Editing a Minibinder Against Ribosomal Protein bS6

The binder covered a face of small ribosomal subunit protein bS6 where a beta sheet met a long helix. Nonpolar side chains lined the middle of this surface, and charged ones, many of them arginines, surrounded it. Every complex described here was a computer model, and every binding outcome a prediction drawn from it, not a measurement.

Target sequence: MATANVNNYESVIILDPTLSEDQQKDFFKKHQATIKEYDGEINHLDTWGQRALANPIKKVHRGTYFHTTFTANSNCVAELERTMLINDSVLRFIHVRLDNRTPIAKHLEQFKEALVESNRRTQEREAKIQAKKAMRKVRKPSVGK

Starting binder sequence: QNYYPDYPLILNLLIRRMLQLLDNGDEVPEKQIEEAKEMFEEYKEAVEEDDDDDDDEEAEEIEELMRELRRRLERARQ

The predicted pose of the binder on its target:
Amino acid sequence: MATANVNNYESVIILDPTLSEDQQKDFFKKHQATIKEYDGEINHLDTWGQRALANPIKKVHRGTYFHTTFTANSNCVAELERTMLINDSVLRFIHVRLDNRTPIAKHLEQFKEALVESNRRTQEREAKIQAKKAMRKVRKPSVGK
Amino acid sequence: QNYYPDYPLILNLLIRRMLQLLDNGDEVPEKQIEEAKEMFEEYKEAVEEDDDDDDDEEAEEIEELMRELRRRLERARQ
């Protein structure tokens, strides 16, 4: 058993927002096949839905975000990234090596807690933006021609 | 344009995972370090261009995490 080269990984993948659910499933089916070829297994896969991009990637202003954790030998990430770089449907990908001494479930819990906090802060930012809009509406409109 | 709303979450993830590796005495992949640096610069530029976020607690937290990461990486080189 060649387990000395198996590591835990975490990744964020942003896909073209025009992909259907079936096309997304096909993408991750191939993703899983590669991981299995490299003695790995997907632990979890979730989506955050579509989100706006700060800077357009390939003239696309939105993306569909996925978060996944998996195990694989150390050569898997290089192969995943090689195929993603030439796939026009993949807008961005980030792969992170995880500490093997901490269980994947704990890493996932930490990520979910961070995601909840991120959503809370987004709501607060949106509330500030709406409050500033309300203050601007007290001024005369710029449509005074 | 506004900064990308998920940058603080993704940067937080990247930096904290690298700090965890360093805490255990593990090697941090150079590619992870470069991706964090690149994304941090993109984030800083986006925050600086937004007139409305001078007191953004998220930006301060990410800057502190990045400073801690840089400090730890420098010590690991010694």

The 78-residue binder laid its first helix across the middle of the site, while its other two helices and its loops reached the edges. Each variant was made from and compared with the template, meaning the best design so far, initially the starting binder. All edited residues belonged to the binder.

1. L9Q and L13V changed two leucines in the first helix. L9 lay against target W48, F111, A114, L115 and S118, and L13 against target E10 and F111. The variant was predicted to bind more weakly. The binder moved, with Q9 hydrogen-bonding to target S118 and V13 keeping only F111. Lost nonpolar contact with the target helix probably outweighed the new bond.

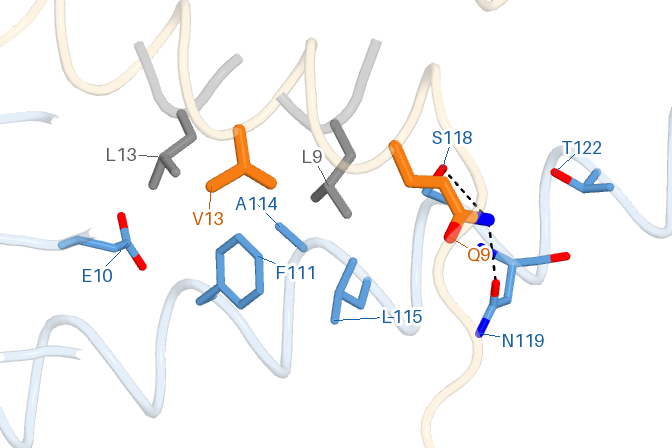
L9Q and L13V near target F111, L115 and S118, with old side chains gray, new ones orange and target residues blue. Throughout, dashed lines are the polar contacts of just the one model drawn; a bond that most other predictions lack is treated as absent in the text.

2. Y4F removed the hydroxyl from a ring touching target A54. R17G removed an arginine that formed a salt bridge with target E10, lay along V96 and L98, and hydrogen-bonded to H107 and Q110. Predicted binding was about the same. F4 touched target L53 and A54, while G17 made little contact. New links elsewhere, from binder Q20 to target H107 and from binder D52 and D55 to target R125, may have compensated.

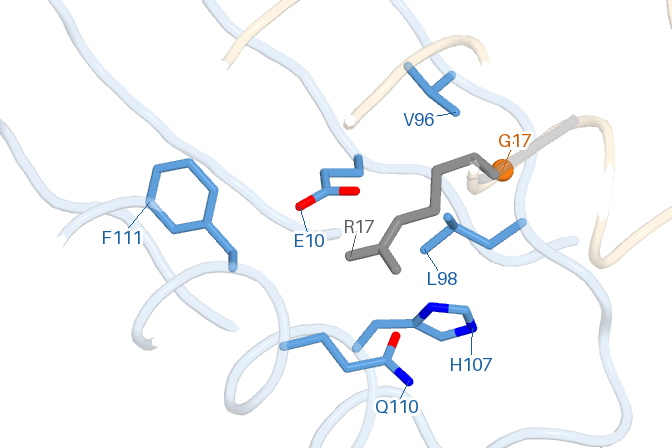
R17G beside target E10, V96, H107 and Q110.

3. L14F and N24Y put aromatic rings in the first helix, where L14 touched target I94 and N24 hydrogen-bonded to target D99 and R101. Weaker binding was predicted. F14 still met I94, but the binder sat differently, and Y24 bonded to target R97 instead. Either ring may have been too bulky for the original arrangement.

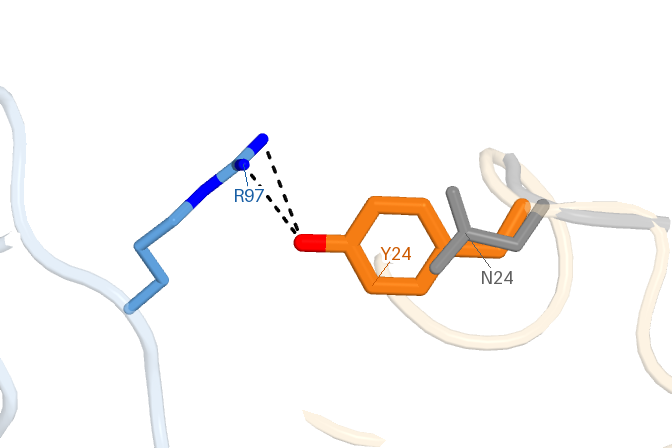
N24Y beside target R97, with the old binder superimposed on the new pose.

4. L9W, I10L, L13Q and E35K came together. L9 and L13 shared target F111, I10 grazed target Y65 and I94, and E35 in the second helix lay near the like charge of target E81. This combination was predicted to bind more weakly. In the repositioned binder, W9 touched target F111, L115 and S118, and L10 reached V12 and I94, but Q13 and K35 made little contact. A polar residue at position 13 or excess bulk at 9 could have been responsible.

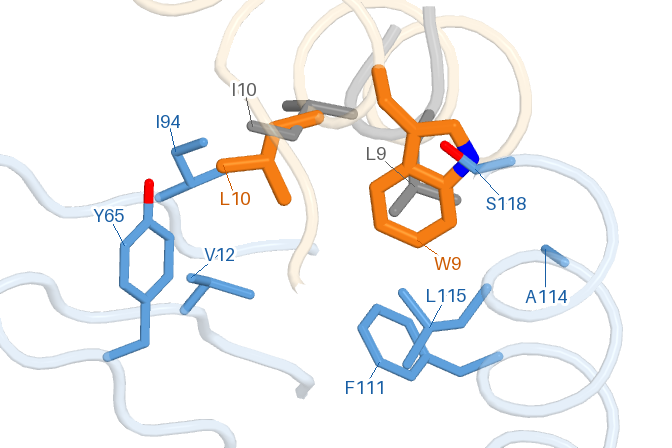
L9W and I10L among target V12, I94, F111 and L115.

5. D6W, L13M, R17W and Q32M made the interface more nonpolar. D6 formed a salt bridge with target R51, L13 touched target F111, and R17 paired with target E10. Q32, in the second helix, rested on target V96 and hydrogen-bonded to the backbone of R97. The variant was predicted to bind much more weakly. Its placement was too uncertain to assign contacts, although replacing three polar partners with bulky nonpolar groups was a plausible cause.

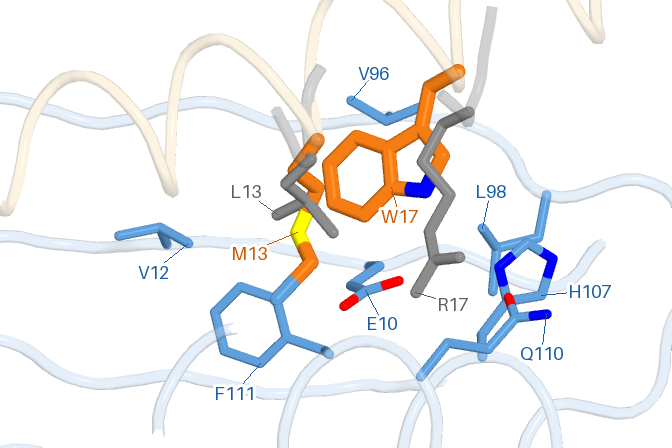
R17W and L13M near target E10, V96, H107 and F111.

6. R17N shortened the arginine that spanned target E10, H107 and Q110, while E61Q neutralized a third-helix glutamate paired with target R121. The prediction was for weaker binding. N17 still hydrogen-bonded to E10 and H107, but Q61 had no lasting partner, and binder Q20 lost its bond to Q110. Since glycine had been tolerated at position 17, the missing salt bridge at 61 may have mattered, though neither edit was tested alone.

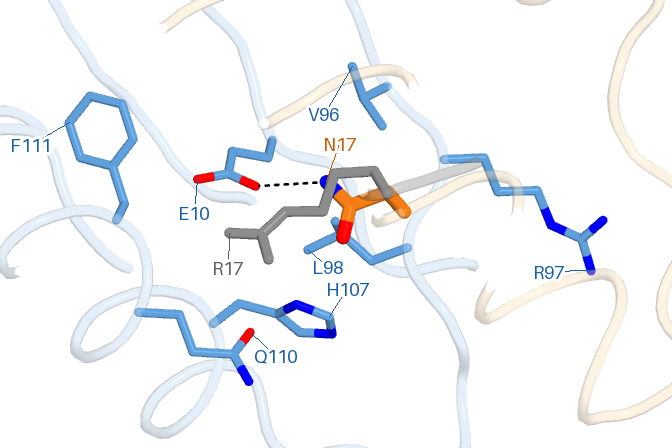
R17N beside target E10, V96, H107 and Q110.

7. Y3N replaced a ring in the opening loop that lay against target R125, and L21R replaced a first-helix leucine touching target D99. This variant was predicted to bind more weakly. No reliable arrangement of the complex emerged, so contacts could not explain the loss or assign it to either edit.

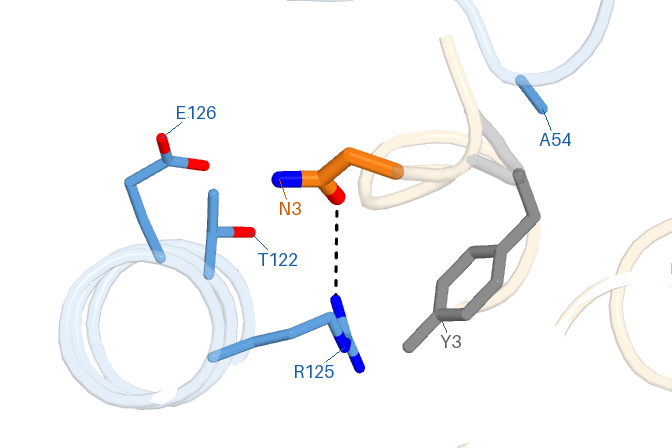
Y3N near target A54, T122 and R125.

8. Y4V, I10V, Q32V and E58D each made a side chain smaller. Y4 touched target A54, I10 skimmed target Y65 and I94, Q32 held the backbone of target R97, and E58 in the third helix met target R121. Much weaker binding was predicted, and the binder could not be placed with confidence. Valine's side chain cannot form the hydrogen bond that Q32 made, which offered one possible explanation.

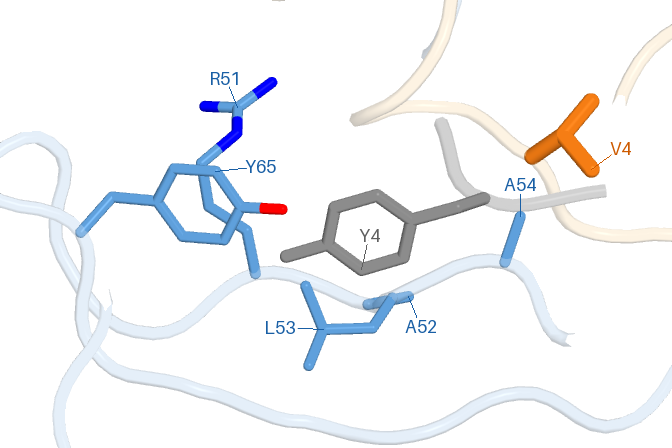
Y4V near target L53, A54 and Y65.

9. M39Q changed a second-helix methionine resting on target R92, and D55N a loop residue with no regular partner. Predicted binding was essentially unchanged. Q39 only brushed R92, while the binder's new N55 hydrogen-bonded to target R125. The binder settled differently, gaining contact with target V12 and I94 but losing its salt bridge to E10, so gains and losses may have cancelled.

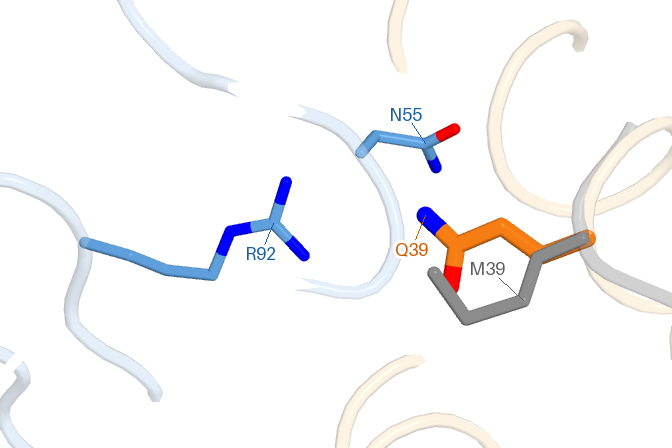
M39Q near target N55 and R92, with the old binder superimposed on the new pose.

10. Y4Q, D6K, Q32R and D52E were combined. Y4 touched target A54, D6 paired with target R51, Q32 engaged target V96 and R97, and the loop residue D52 had no consistent contact. The variant was predicted to bind far more weakly. Its geometry was unreliable, but K6 and R32 would both have brought positive charge toward target arginines, suggesting repulsion.

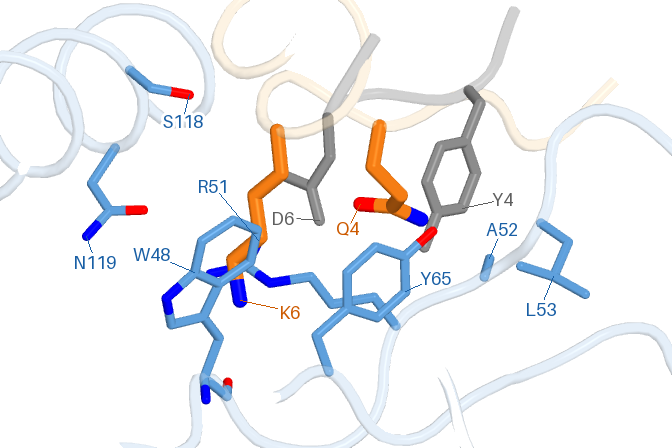
D6K and Y4Q near target R51, L53 and Y65, with the variant superimposed on the earlier design's pose.

11. L9M altered the leucine seated against target W48 and the long helix, and E58D shortened the glutamate beside target R121. The variant was predicted to bind about as tightly as the template. M9 kept target F111, A114, L115 and S118, and D58 formed salt bridges with target R121 and R125, while binder Y3 and Y4 lost contacts. Flexible, nonpolar methionine appeared to be a reasonable substitute for leucine.

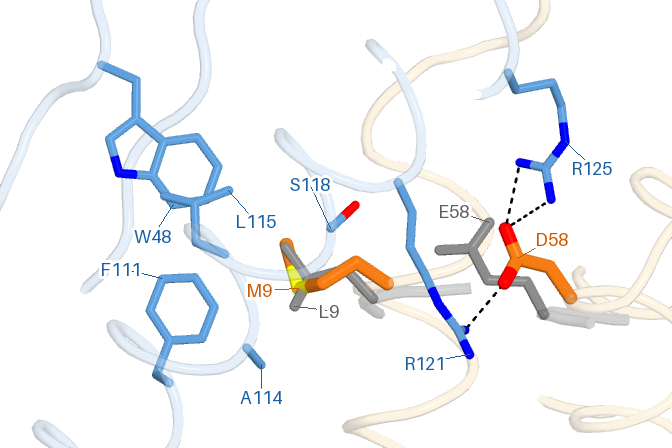
L9M and E58D along target F111, L115, R121 and R125.

12. Y7L and D26E changed two marginal contacts: Y7 in the first helix grazed target R92, and D26 in the following loop scarcely reached target D99. The variant was predicted to bind more tightly and became the template. L7 remained marginal, but E26 formed a salt bridge with target R97 and hydrogen-bonded to the backbone of N100. The reach of one extra methylene probably helped, despite the like charge of nearby D99.

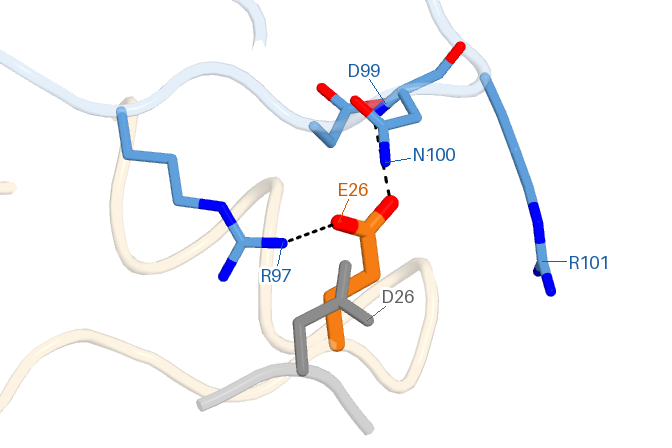
D26E beside target R97, D99 and N100.

13. Y3W and Y4Q edited the opening loop, where Y3 lay against target R125 and Y4 now only brushed target I14 and R92. No clear change in binding was predicted. W3 kept R125, Q4 lightly touched target L53 and A54, and binder D55 gained a salt bridge with target K128. Position 3 seemed to accept a larger ring, and position 4 not to require one.

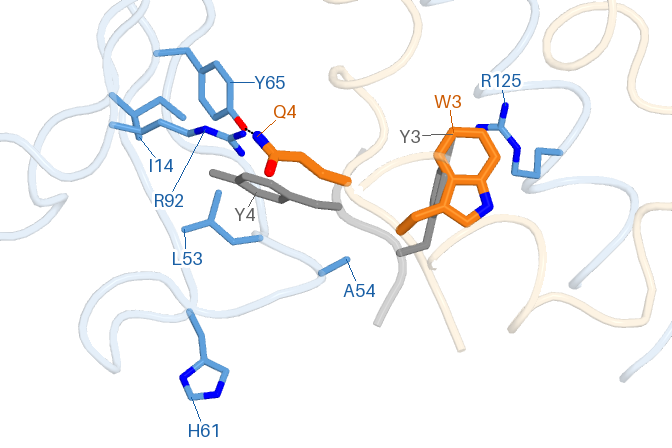
Y4Q and Y3W near target L53, A54 and R125.

14. L7I and I10Q altered the first helix, where L7 grazed target R92 and I10 rested on target I94. The pair was predicted to weaken binding. I7 made no lasting contact, while Q10 kept I94 and hydrogen-bonded to R92; elsewhere, binder D6 lost a hydrogen bond to target Y65. Burying an amide against a nonpolar part of the sheet may have cost more than its new bond returned.

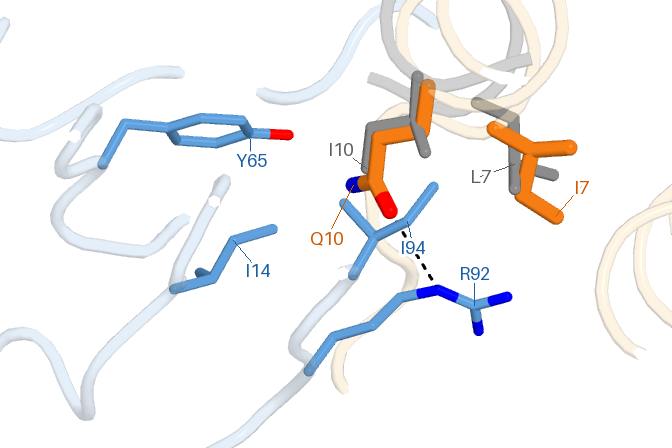
I10Q and L7I near target Y65, R92 and I94.

15. Q32A truncated the glutamine that lay on target V96 and bonded to the backbone of R97, while D51S changed a loop residue in faint contact with target K132. The variant was predicted to bind much more weakly. Neither new residue held the target, and binder N24 and P29 lost packing against target D99 and R97, respectively. Because D51 had touched so little, Q32 was the likelier cause, perhaps as an anchor for this whole edge.

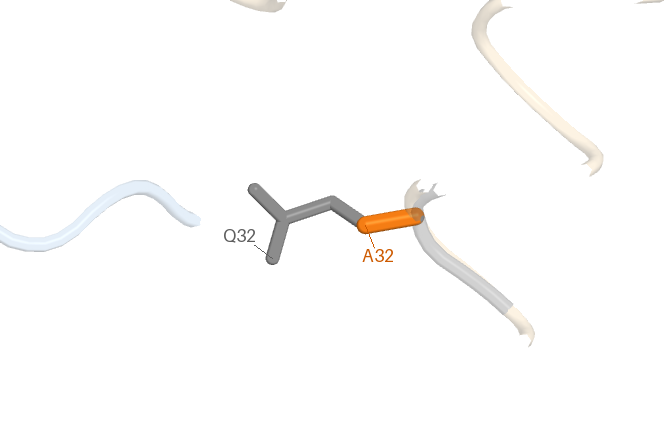
Q32A, with the old binder superimposed on the new pose and no target residue near enough to draw.

16. N2I changed an opening-loop residue with no regular partner, and I10L reshaped the side chain on target I94. Tighter binding was predicted, and both edits entered the template. I2 stayed free of the target, whereas L10 touched target V12, R92 and I94. Leucine's branching probably fitted the sheet better, a benefit that the accompanying edits could have masked in variant 4.

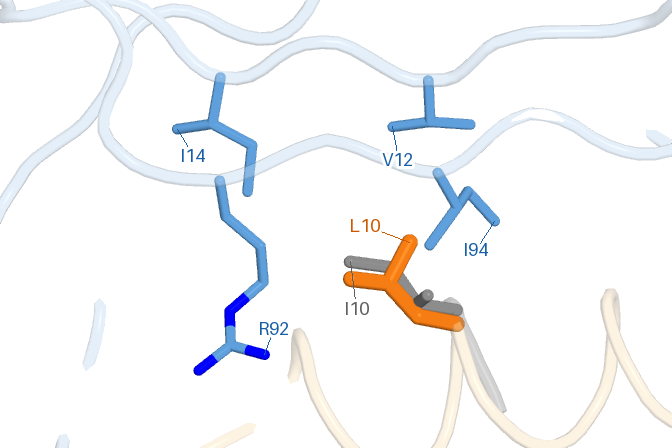
I10L against target V12, R92 and I94.

17. Q1S, L13V, N24A and A46L came next. Q1 at the chain's start and A46 in the second helix lacked stable contacts; L13 touched target E10, I94 and F111, and N24 hydrogen-bonded to target D99. The variant was predicted to bind more tightly, and all four edits were kept. V13 retained I94 and F111, A24 lay against target D99 and R101, and L46 reached target N55. That added contact may have supplied the gain, while the smaller residues at 13 and 24 preserved enough packing.

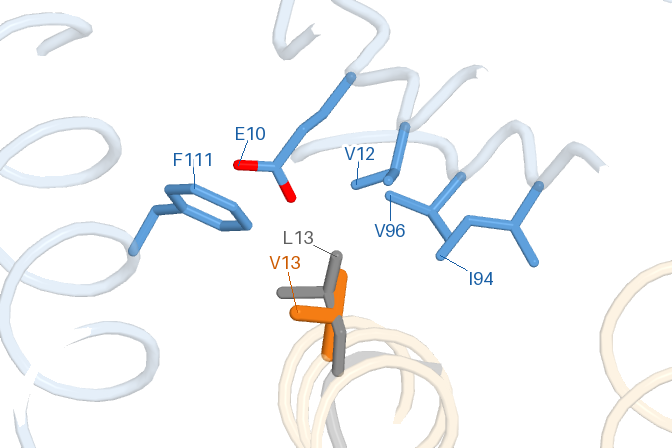
L13V among target E10, I94 and F111.

18. L7W, L9Q, R17N and E57D were made together. L7 now touched target A54, L9 met target A114, L115 and S118, R17 linked target E10, H107 and Q110, and E57 in the third helix skimmed target R121. Far weaker binding was predicted. The binder moved: W7 met target I14, R92 and I94, Q9 bonded to S118 and N119, N17 kept only V96, and D57 had no partner. Binder L10 lost I94, suggesting that tryptophan displaced it while the polar edits disturbed the rest of the helix.

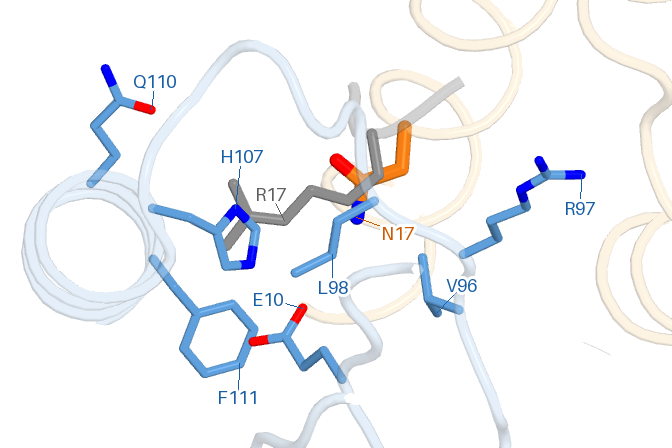
R17N near target E10, V96, H107 and Q110.

The best design was variant 17, which carried Q1S, N2I, Y7L, I10L, L13V, N24A, D26E and A46L. It was predicted to bind much more tightly than the starting binder, and its interface was modelled with confidence.

Final binder sequence: SIYYPDLPLLLNVLIRRMLQLLDAGEEVPEKQIEEAKEMFEEYKELVEEDDDDDDDEEAEEIEELMRELRRRLERARQ

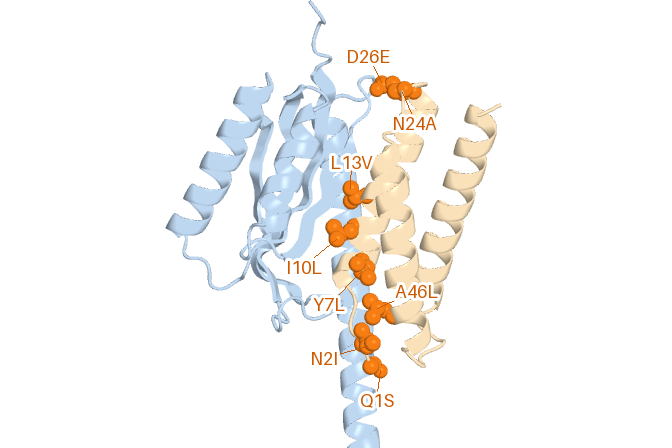
The final complex, with the target pale blue, the binder pale orange and side chains that differ from the start as orange spheres.

Because edits always came in groups, the preferences of single positions remained inferences. At the center, the predictions favored moderately sized nonpolar side chains on the first helix: leucine or methionine at 9 against target A114 and L115, and L10, V13 and L14 over target V12, I94, V96 and F111. Every variant with glutamine at 9, 10 or 13, or an aromatic ring at 9 or 14, was predicted to bind more weakly.

Around that center, the predictions favored glutamine at 32, bonded to the backbone of target R97; every variant replacing it suffered a large predicted loss. They also favored glutamate at 26 to reach target R97 and N100, a small residue at 24, and leucine at 7 and 46 beside target A54 and N55. Binder R17 made extensive contacts, although one variant lost it without apparent cost. Along the target's basic rim, the favored design kept an aromatic ring at 3 and acidic residues at 6, 58 and 61. The changes to avoid, on these predictions, were polar or oversized groups in the nonpolar center, positive charges facing target arginines, and above all the loss of Q32.